# Design review: a minibinder for arsenate reductase

The target is arsenate reductase, an enzyme that reduces arsenate to arsenite.

Target sequence: MSDVTIYHNPRCSKSRETLELLRSRGVEPTVVEYLKTPPGAAELSAILAKLGKAPRDITRAKEAAEAGIAKDLDGVALITALSAHPAAIERPIVVKGDRARVGRPPESVLDLL

Starting design, a 63-residue helical minibinder: QSAAALRRERRRLVREAVELAEQNGKLETTLRQFRAVARNPGQSRRIIALAKAIVRQIERENQ

Here is the predicted structure of the unmutated complex.
Amino acid sequence: MSDVTIYHNPRCSKSRETLELLRSRGVEPTVVEYLKTPPGAAELSAILAKLGKAPRDITRAKEAAEAGIAKDLDGVALITALSAHPAAIERPIVVKGDRARVGRPPESVLDLL
Amino acid sequence: QSAAALRRERRRLVREAVELAEQNGKLETTLRQFRAVARNPGQSRRIIALAKAIVRQIERENQ
Repeated sequence: MSDVTIYHNPRCSKSRETLELLRSRGVEPTVVEYLKTPPGAAELSAILAKLGKAPRDITRAKEAAEAGIAKDLDGVALITALSAHPAAIERPIVVKGDRARVGRPPESVLDLL
Repeated sequence: QSAAALRRERRRLVREAVELAEQNGKLETTLRQFRAVARNPGQSRRIIALAKAIVRQIERENQ
């Protein structure tokens, strides 16, 4: 069991590439399919702190619009909306300890290793 | 997903939003944002319902 978690969408090529990259480096992460098990607001807030990002920075604009999430929503309200509409969350996100990276490009996550 | 599971999820989201806002010292800002969300017909019905529940929860705690 590693201390690495990937918030994964198996239908997303960048998410698959990131998972394969971790495995090629001998890392077997805990895989969270966030569309099936959406992170709650507290979990998302912790992830954002580890990323050093605002919630808008991990918001997929098209999917947010489709979910009716207003463009001017921010802060706790946006975090809560993303938890309620996880398709609008950017992916993959890889977390190790107190740090996280978005796997775009997938090799960005190697900084965590 | 069952209706009961969806209701539990919404209650959890309400609790977490309020706690997060309290921890960050942002209750007034968060209340203002969710009141605006609750009145915005361009928001989804699910988000409007969630916003109304959050507003009610914050108002209860301040009484």

The site spans target residues G40 to S45 and A67 to H85, a surface of helices and loops rich in small, nonpolar side chains. All structures and binding outcomes here are predictions, with no measurements behind them.

Each candidate is compared with the baseline, the best design so far. Mutations are always in the binder.

## 1. A36R

A36, in helix 2, has no steady target contact. A36R is expected to weaken the complex greatly. No reliable binding pose emerges, and the contacts do not explain why.

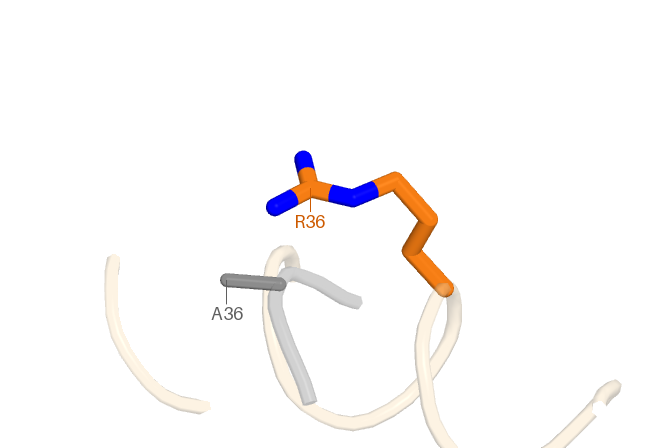
A36R overlaid on the earlier pose, with no target residue close enough to draw; close-ups show old side chains gray, new ones orange and target residues blue. Dashes in these pictures mark polar contacts in a single prediction; a bond that most other predictions lack is treated as absent in the text.

## 2. T30F

T30, in helix 2, rests against target V76. The variant is predicted to bind far less strongly than the baseline. Its placement becomes uncertain, perhaps because the ring needs more room than threonine.

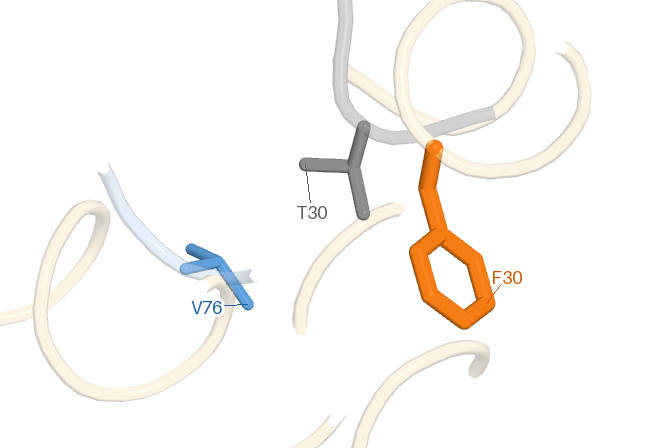
T30F overlaid on the earlier pose, with target V76.

## 3. K26E and R46K

K26, in helix 2, makes no steady contact; R46, in helix 3, touches target A84 and hydrogen-bonds to its backbone. This variant is predicted to bind much more strongly, and becomes the baseline. K46 keeps those contacts and adds target H85, while E26 grazes target G75 and V76, and T30 leaves V76. Either mutation could be responsible.

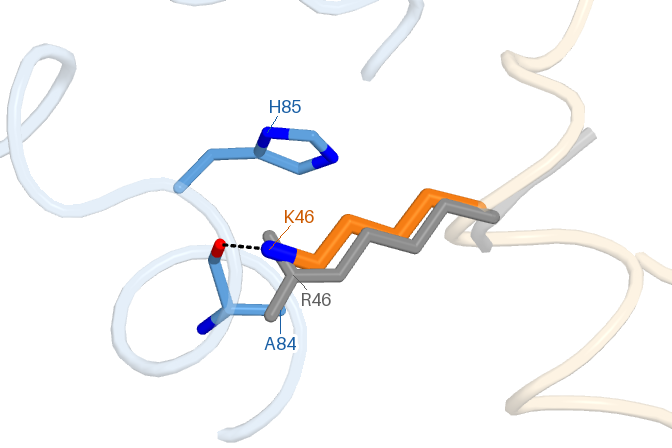
R46K with target A84 and H85.

## 4. E16R and E26Q

E16, in helix 1, touches target G40 and hydrogen-bonds to the backbone of A41 and A42; E26 skims target G75 and V76. The pair is expected to weaken the complex severely. No dependable pose remains. Removing both acids may matter, but their effects cannot be separated.

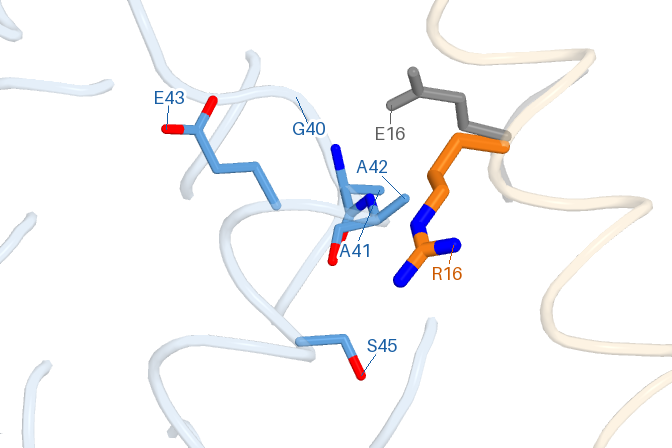
E16R overlaid on the earlier pose, with target G40, A41, A42, E43 and S45.

## 5. K46A

K46 lies against target A84 and H85, hydrogen-bonding to the A84 backbone. Predicted binding falls below the baseline's. Alanine holds no steady contact, and although L13 picks up target S83, a long hydrogen-bond donor seems preferable here.

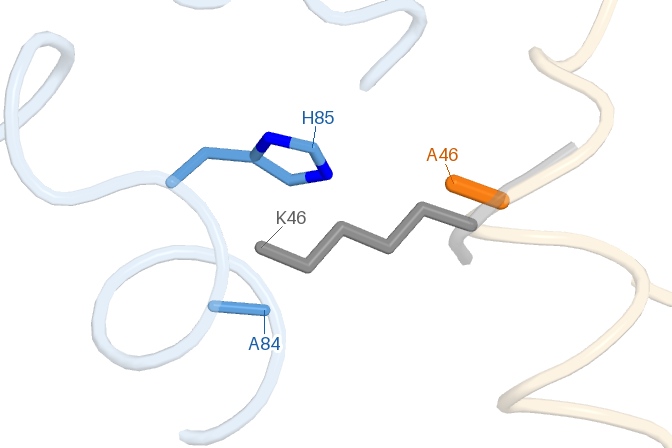
K46A with target A84 and H85.

## 6. L13A and Q33V

L13, in helix 1, touches target A84; Q33, in helix 2, hydrogen-bonds to target D74 and rests on A77. The variant is computed to bind far less strongly. It has no trustworthy pose, possibly because it sacrifices both nonpolar reach and a polar side chain.

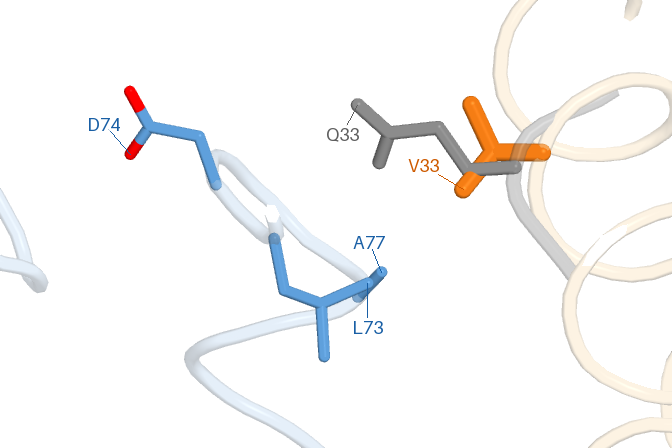
Q33V with target L73, D74 and A77.

## 7. L13F

The baseline's L13 sits against target A84. L13F is expected to weaken the complex sharply. The ring only brushes target S83, suggesting that leucine's shape matters more than hydrophobicity alone.

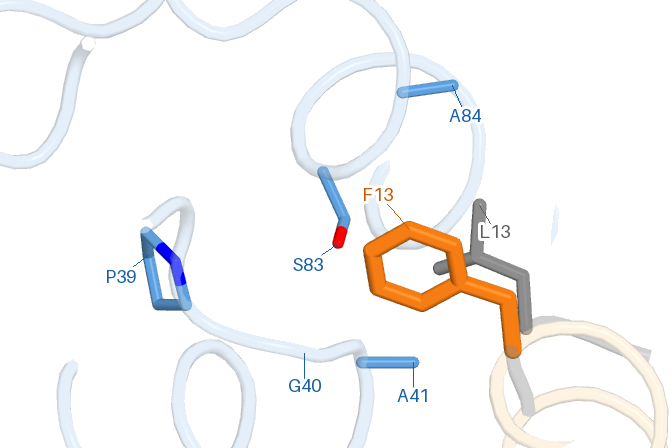
L13F with target P39, G40, A41, S83 and A84.

## 8. L13K and E16Q

L13 contacts target A84, while E16 engages target G40 and the backbone of A41 and A42. The variant binds less strongly in the prediction. K13 just reaches A84, and Q16 keeps only the A41 bond. Q33 and Q43 gain bonds to the target backbone, but I47 loses target I69 and H85. Neither mutation can be singled out.

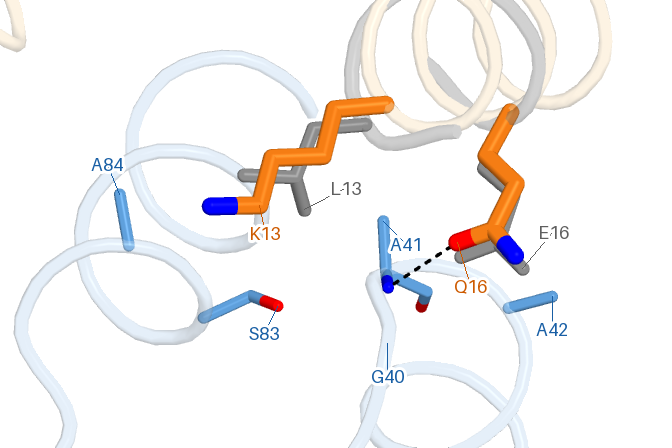
E16Q and L13K with target G40, A41, A42, S83 and A84.

## 9. F34Y

F34, in helix 2, covers target A77 and T80. The F34Y variant is predicted to bind much less strongly. Tyrosine keeps both contacts and even hydrogen-bonds to the A77 backbone, so the contacts do not explain the drop. Burying a hydroxyl may cost more than the bond returns.

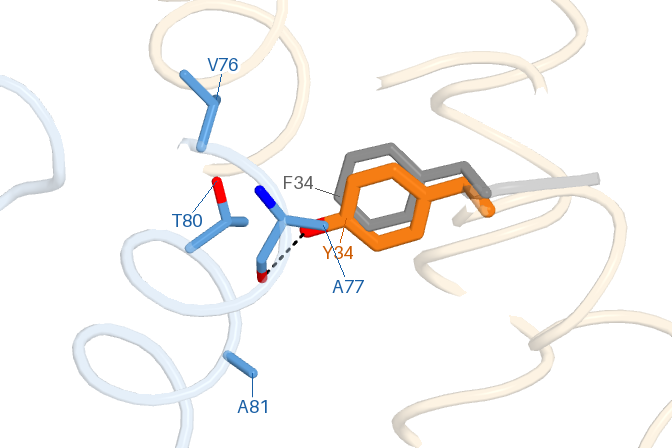
F34Y with target V76, A77, T80 and A81.

## 10. L20F

L20, in helix 1, nestles among target A41, S45, V76 and I79. L20F is expected to weaken the complex greatly. The ring trades A41 and I79 for A42. Despite gains elsewhere, binder E16, A17 and A21 all lose contacts, suggesting that the extra bulk displaces helix 1.

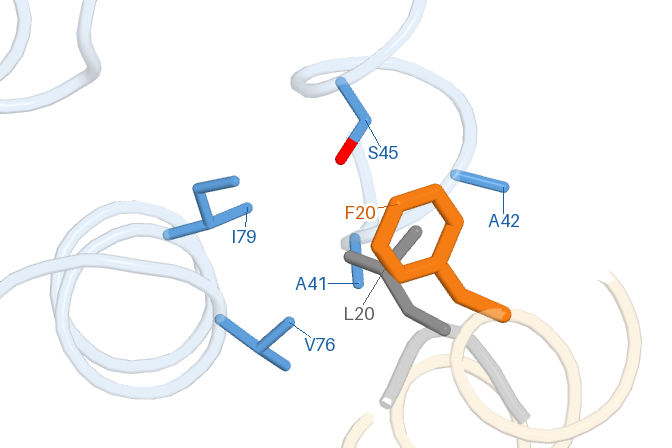
L20F with target A41, A42, S45, V76 and I79.

## 11. E16D

E16 meets target G40 and bonds to the backbone of A41 and A42. Predicted binding stays about level, and the baseline is retained. Aspartate only grazes G40 and A41. These backbone groups lie at the start of a target helix, where negative charge is generally favorable, so charge may matter more than the exact bonds.

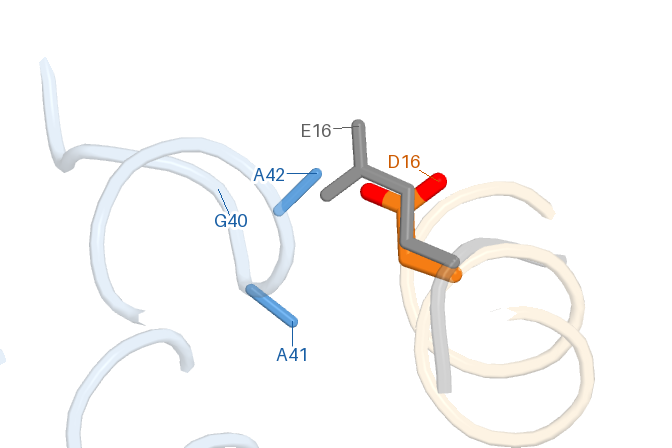
E16D with target G40, A41 and A42.

## 12. Q33L

Q33 hydrogen-bonds to target D74 and touches A77. As modelled, the Q33L variant binds far less strongly. No reliable pose is found. Leucine, like valine earlier, cannot donate a side-chain hydrogen bond, a plausible cause.

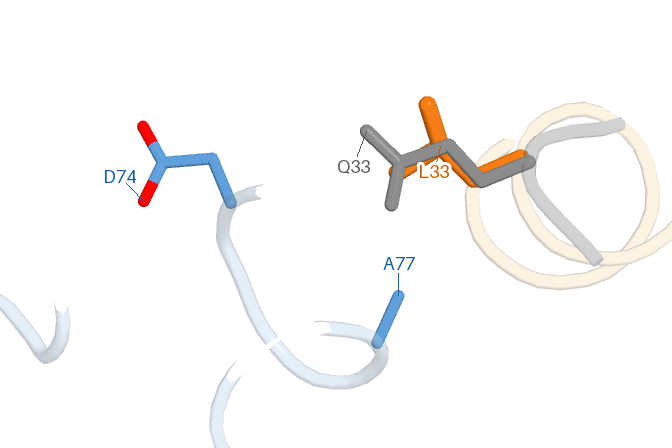
Q33L with target D74 and A77.

## 13. Q43F

Q43, in the loop before helix 3, touches target A70 and hydrogen-bonds to its backbone. Q43F is expected to weaken the complex. The ring spreads over target G68, I69 and A70, while I47 shifts from target I69 to A81. The added packing apparently cannot replace a polar side chain.

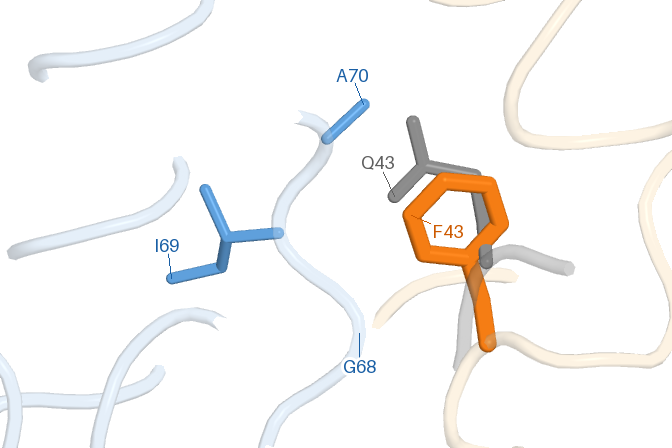
Q43F with target G68, I69 and A70.

## 14. E22K

E22, in helix 1, has no steady target contact. The variant is predicted to bind more strongly, and becomes the baseline. K22 makes no steady contact either, though L13 gains target S83. The effect is presumably indirect.

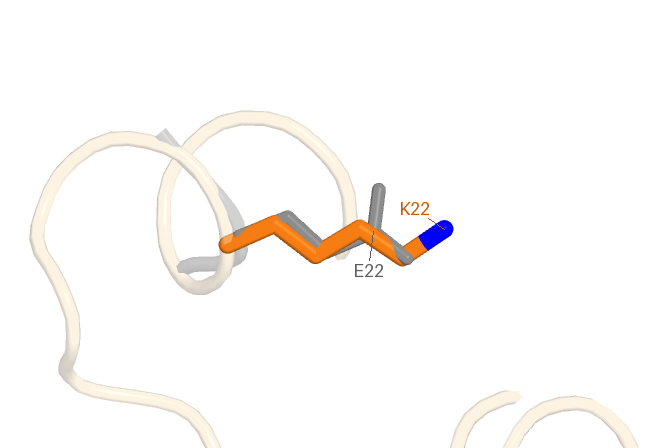
E22K, with no target residue close enough to draw.

## 15. E26P and Q43D

In this baseline, E26 touches target V76 and hydrogen-bonds to its backbone; Q43 skims target G68, I69 and A70. The variant is computed to bind much less strongly. Its pose is unresolved. Proline removes the acid and could distort helix 2, but Q43D may also contribute.

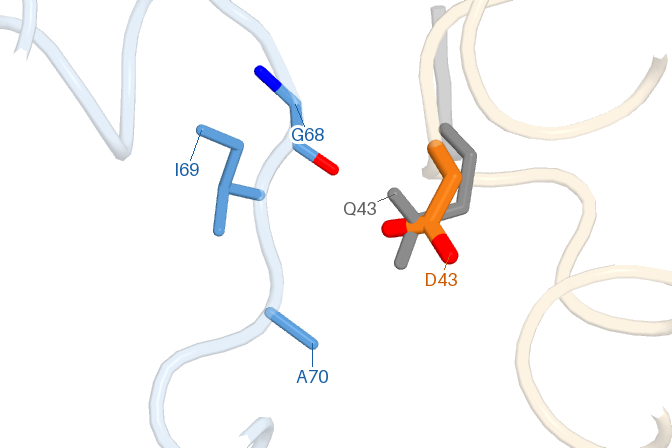
Q43D with target G68, I69 and A70.

## 16. I47M

I47, in helix 3, contacts target A81 and H85. I47M is expected to strengthen the complex, and is carried forward. Methionine keeps both partners, while E16 gains target G40 and L13 loses target A41 and T80. The contacts give no clear reason; a flexible, unbranched chain may simply fit better.

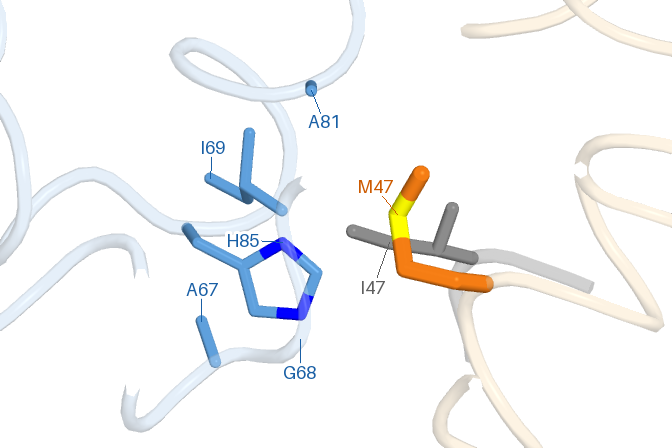
I47M with target A67, G68, I69, A81 and H85.

## 17. E16Y

E16 touches target G40 and bonds to the A41 backbone. Modelled binding drops far below the baseline's. Tyrosine retains only the G40 contact. Since aspartate is tolerated without the bond, lost charge or added bulk is the likelier cause.

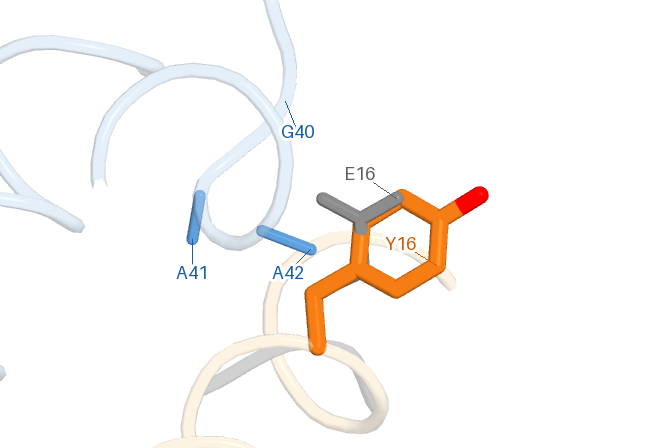
E16Y with target G40, A41 and A42.

## 18. A36R and I54E

A36 has no steady target contact, and I54, in helix 3, just reaches target T80. The variant is predicted to bind more strongly, and becomes the baseline. R36 forms a salt bridge with target D72, E54 still grazes T80, and L13 regains target A41 and T80. The bridge may help, but A36R alone fares badly in candidate 1, so any benefit seems to depend on I54E or the intervening mutations.

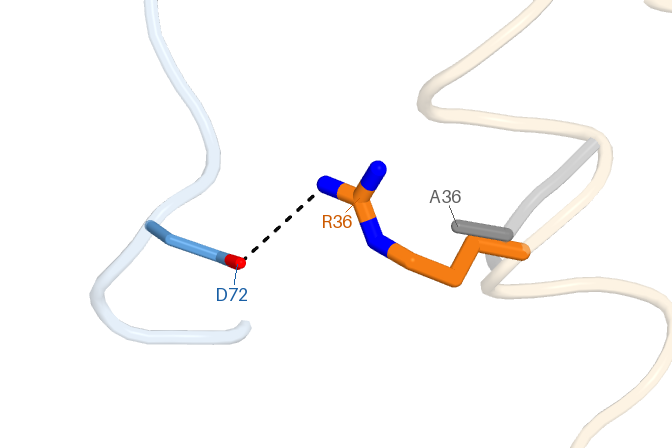
A36R with target D72.

## 19. A21M and L27S

A21, in helix 1, touches target V76; L27, in helix 2, has no steady target contact. The pair is expected to weaken the complex severely. No credible pose remains. Methionine might crowd V76, or serine might loosen the binder's own packing.

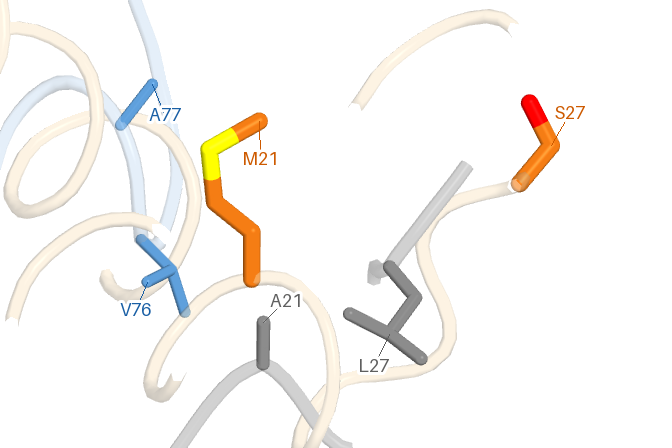
A21M and L27S overlaid on the earlier pose, with target V76 and A77.

## The resulting design

Candidate 18 is the best overall, carrying E22K, K26E, A36R, R46K, I47M and I54E. It is predicted to bind far more strongly than the starting design, with a confidently modelled interface.

Final sequence: QSAAALRRERRRLVREAVELAKQNGELETTLRQFRRVARNPGQSRKMIALAKAEVRQIERENQ

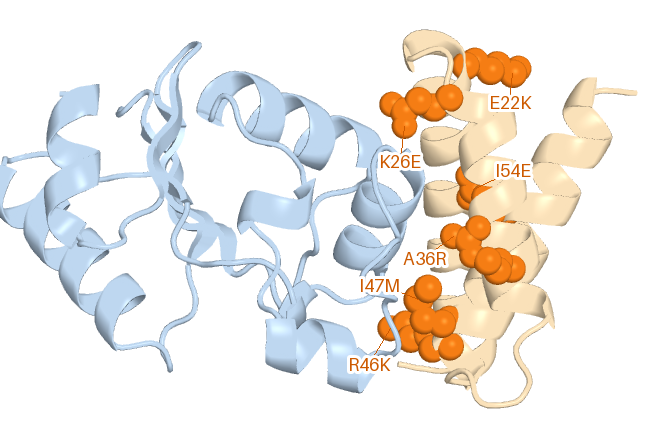
The final complex, with the target pale blue, the binder pale orange and side chains that differ from the start as orange spheres.

## What this target wants

The predictions favor closely fitted nonpolar side chains at the center. Binder L13 lies against target A41, T80, S83 and A84; L20 against A41, S45, V76 and I79; and F34 against A77 and T80. Methionine is preferred to isoleucine at binder position 47, by target A81 and H85. Binder A17 and L50 also cover target T80, though neither is varied.

Around that center, they favor polar partners: an acid at binder position 16 by target A41 and A42, glutamine at 33 for target D74, glutamine at 43 by the target loop, and a long donor such as lysine at 46 for the target A84 backbone. Binder E26, at the target V76 backbone, and R36, at target D72, are also favored, though their gains are seen only alongside other mutations.

The predictions disfavor aromatic rings at binder positions 13, 16, 20, 30 and 43, a hydroxyl on the ring at 34, and nonpolar replacements for Q33. An extra contact does not ensure better predicted binding, and a mutation's value can change with the sequence around it.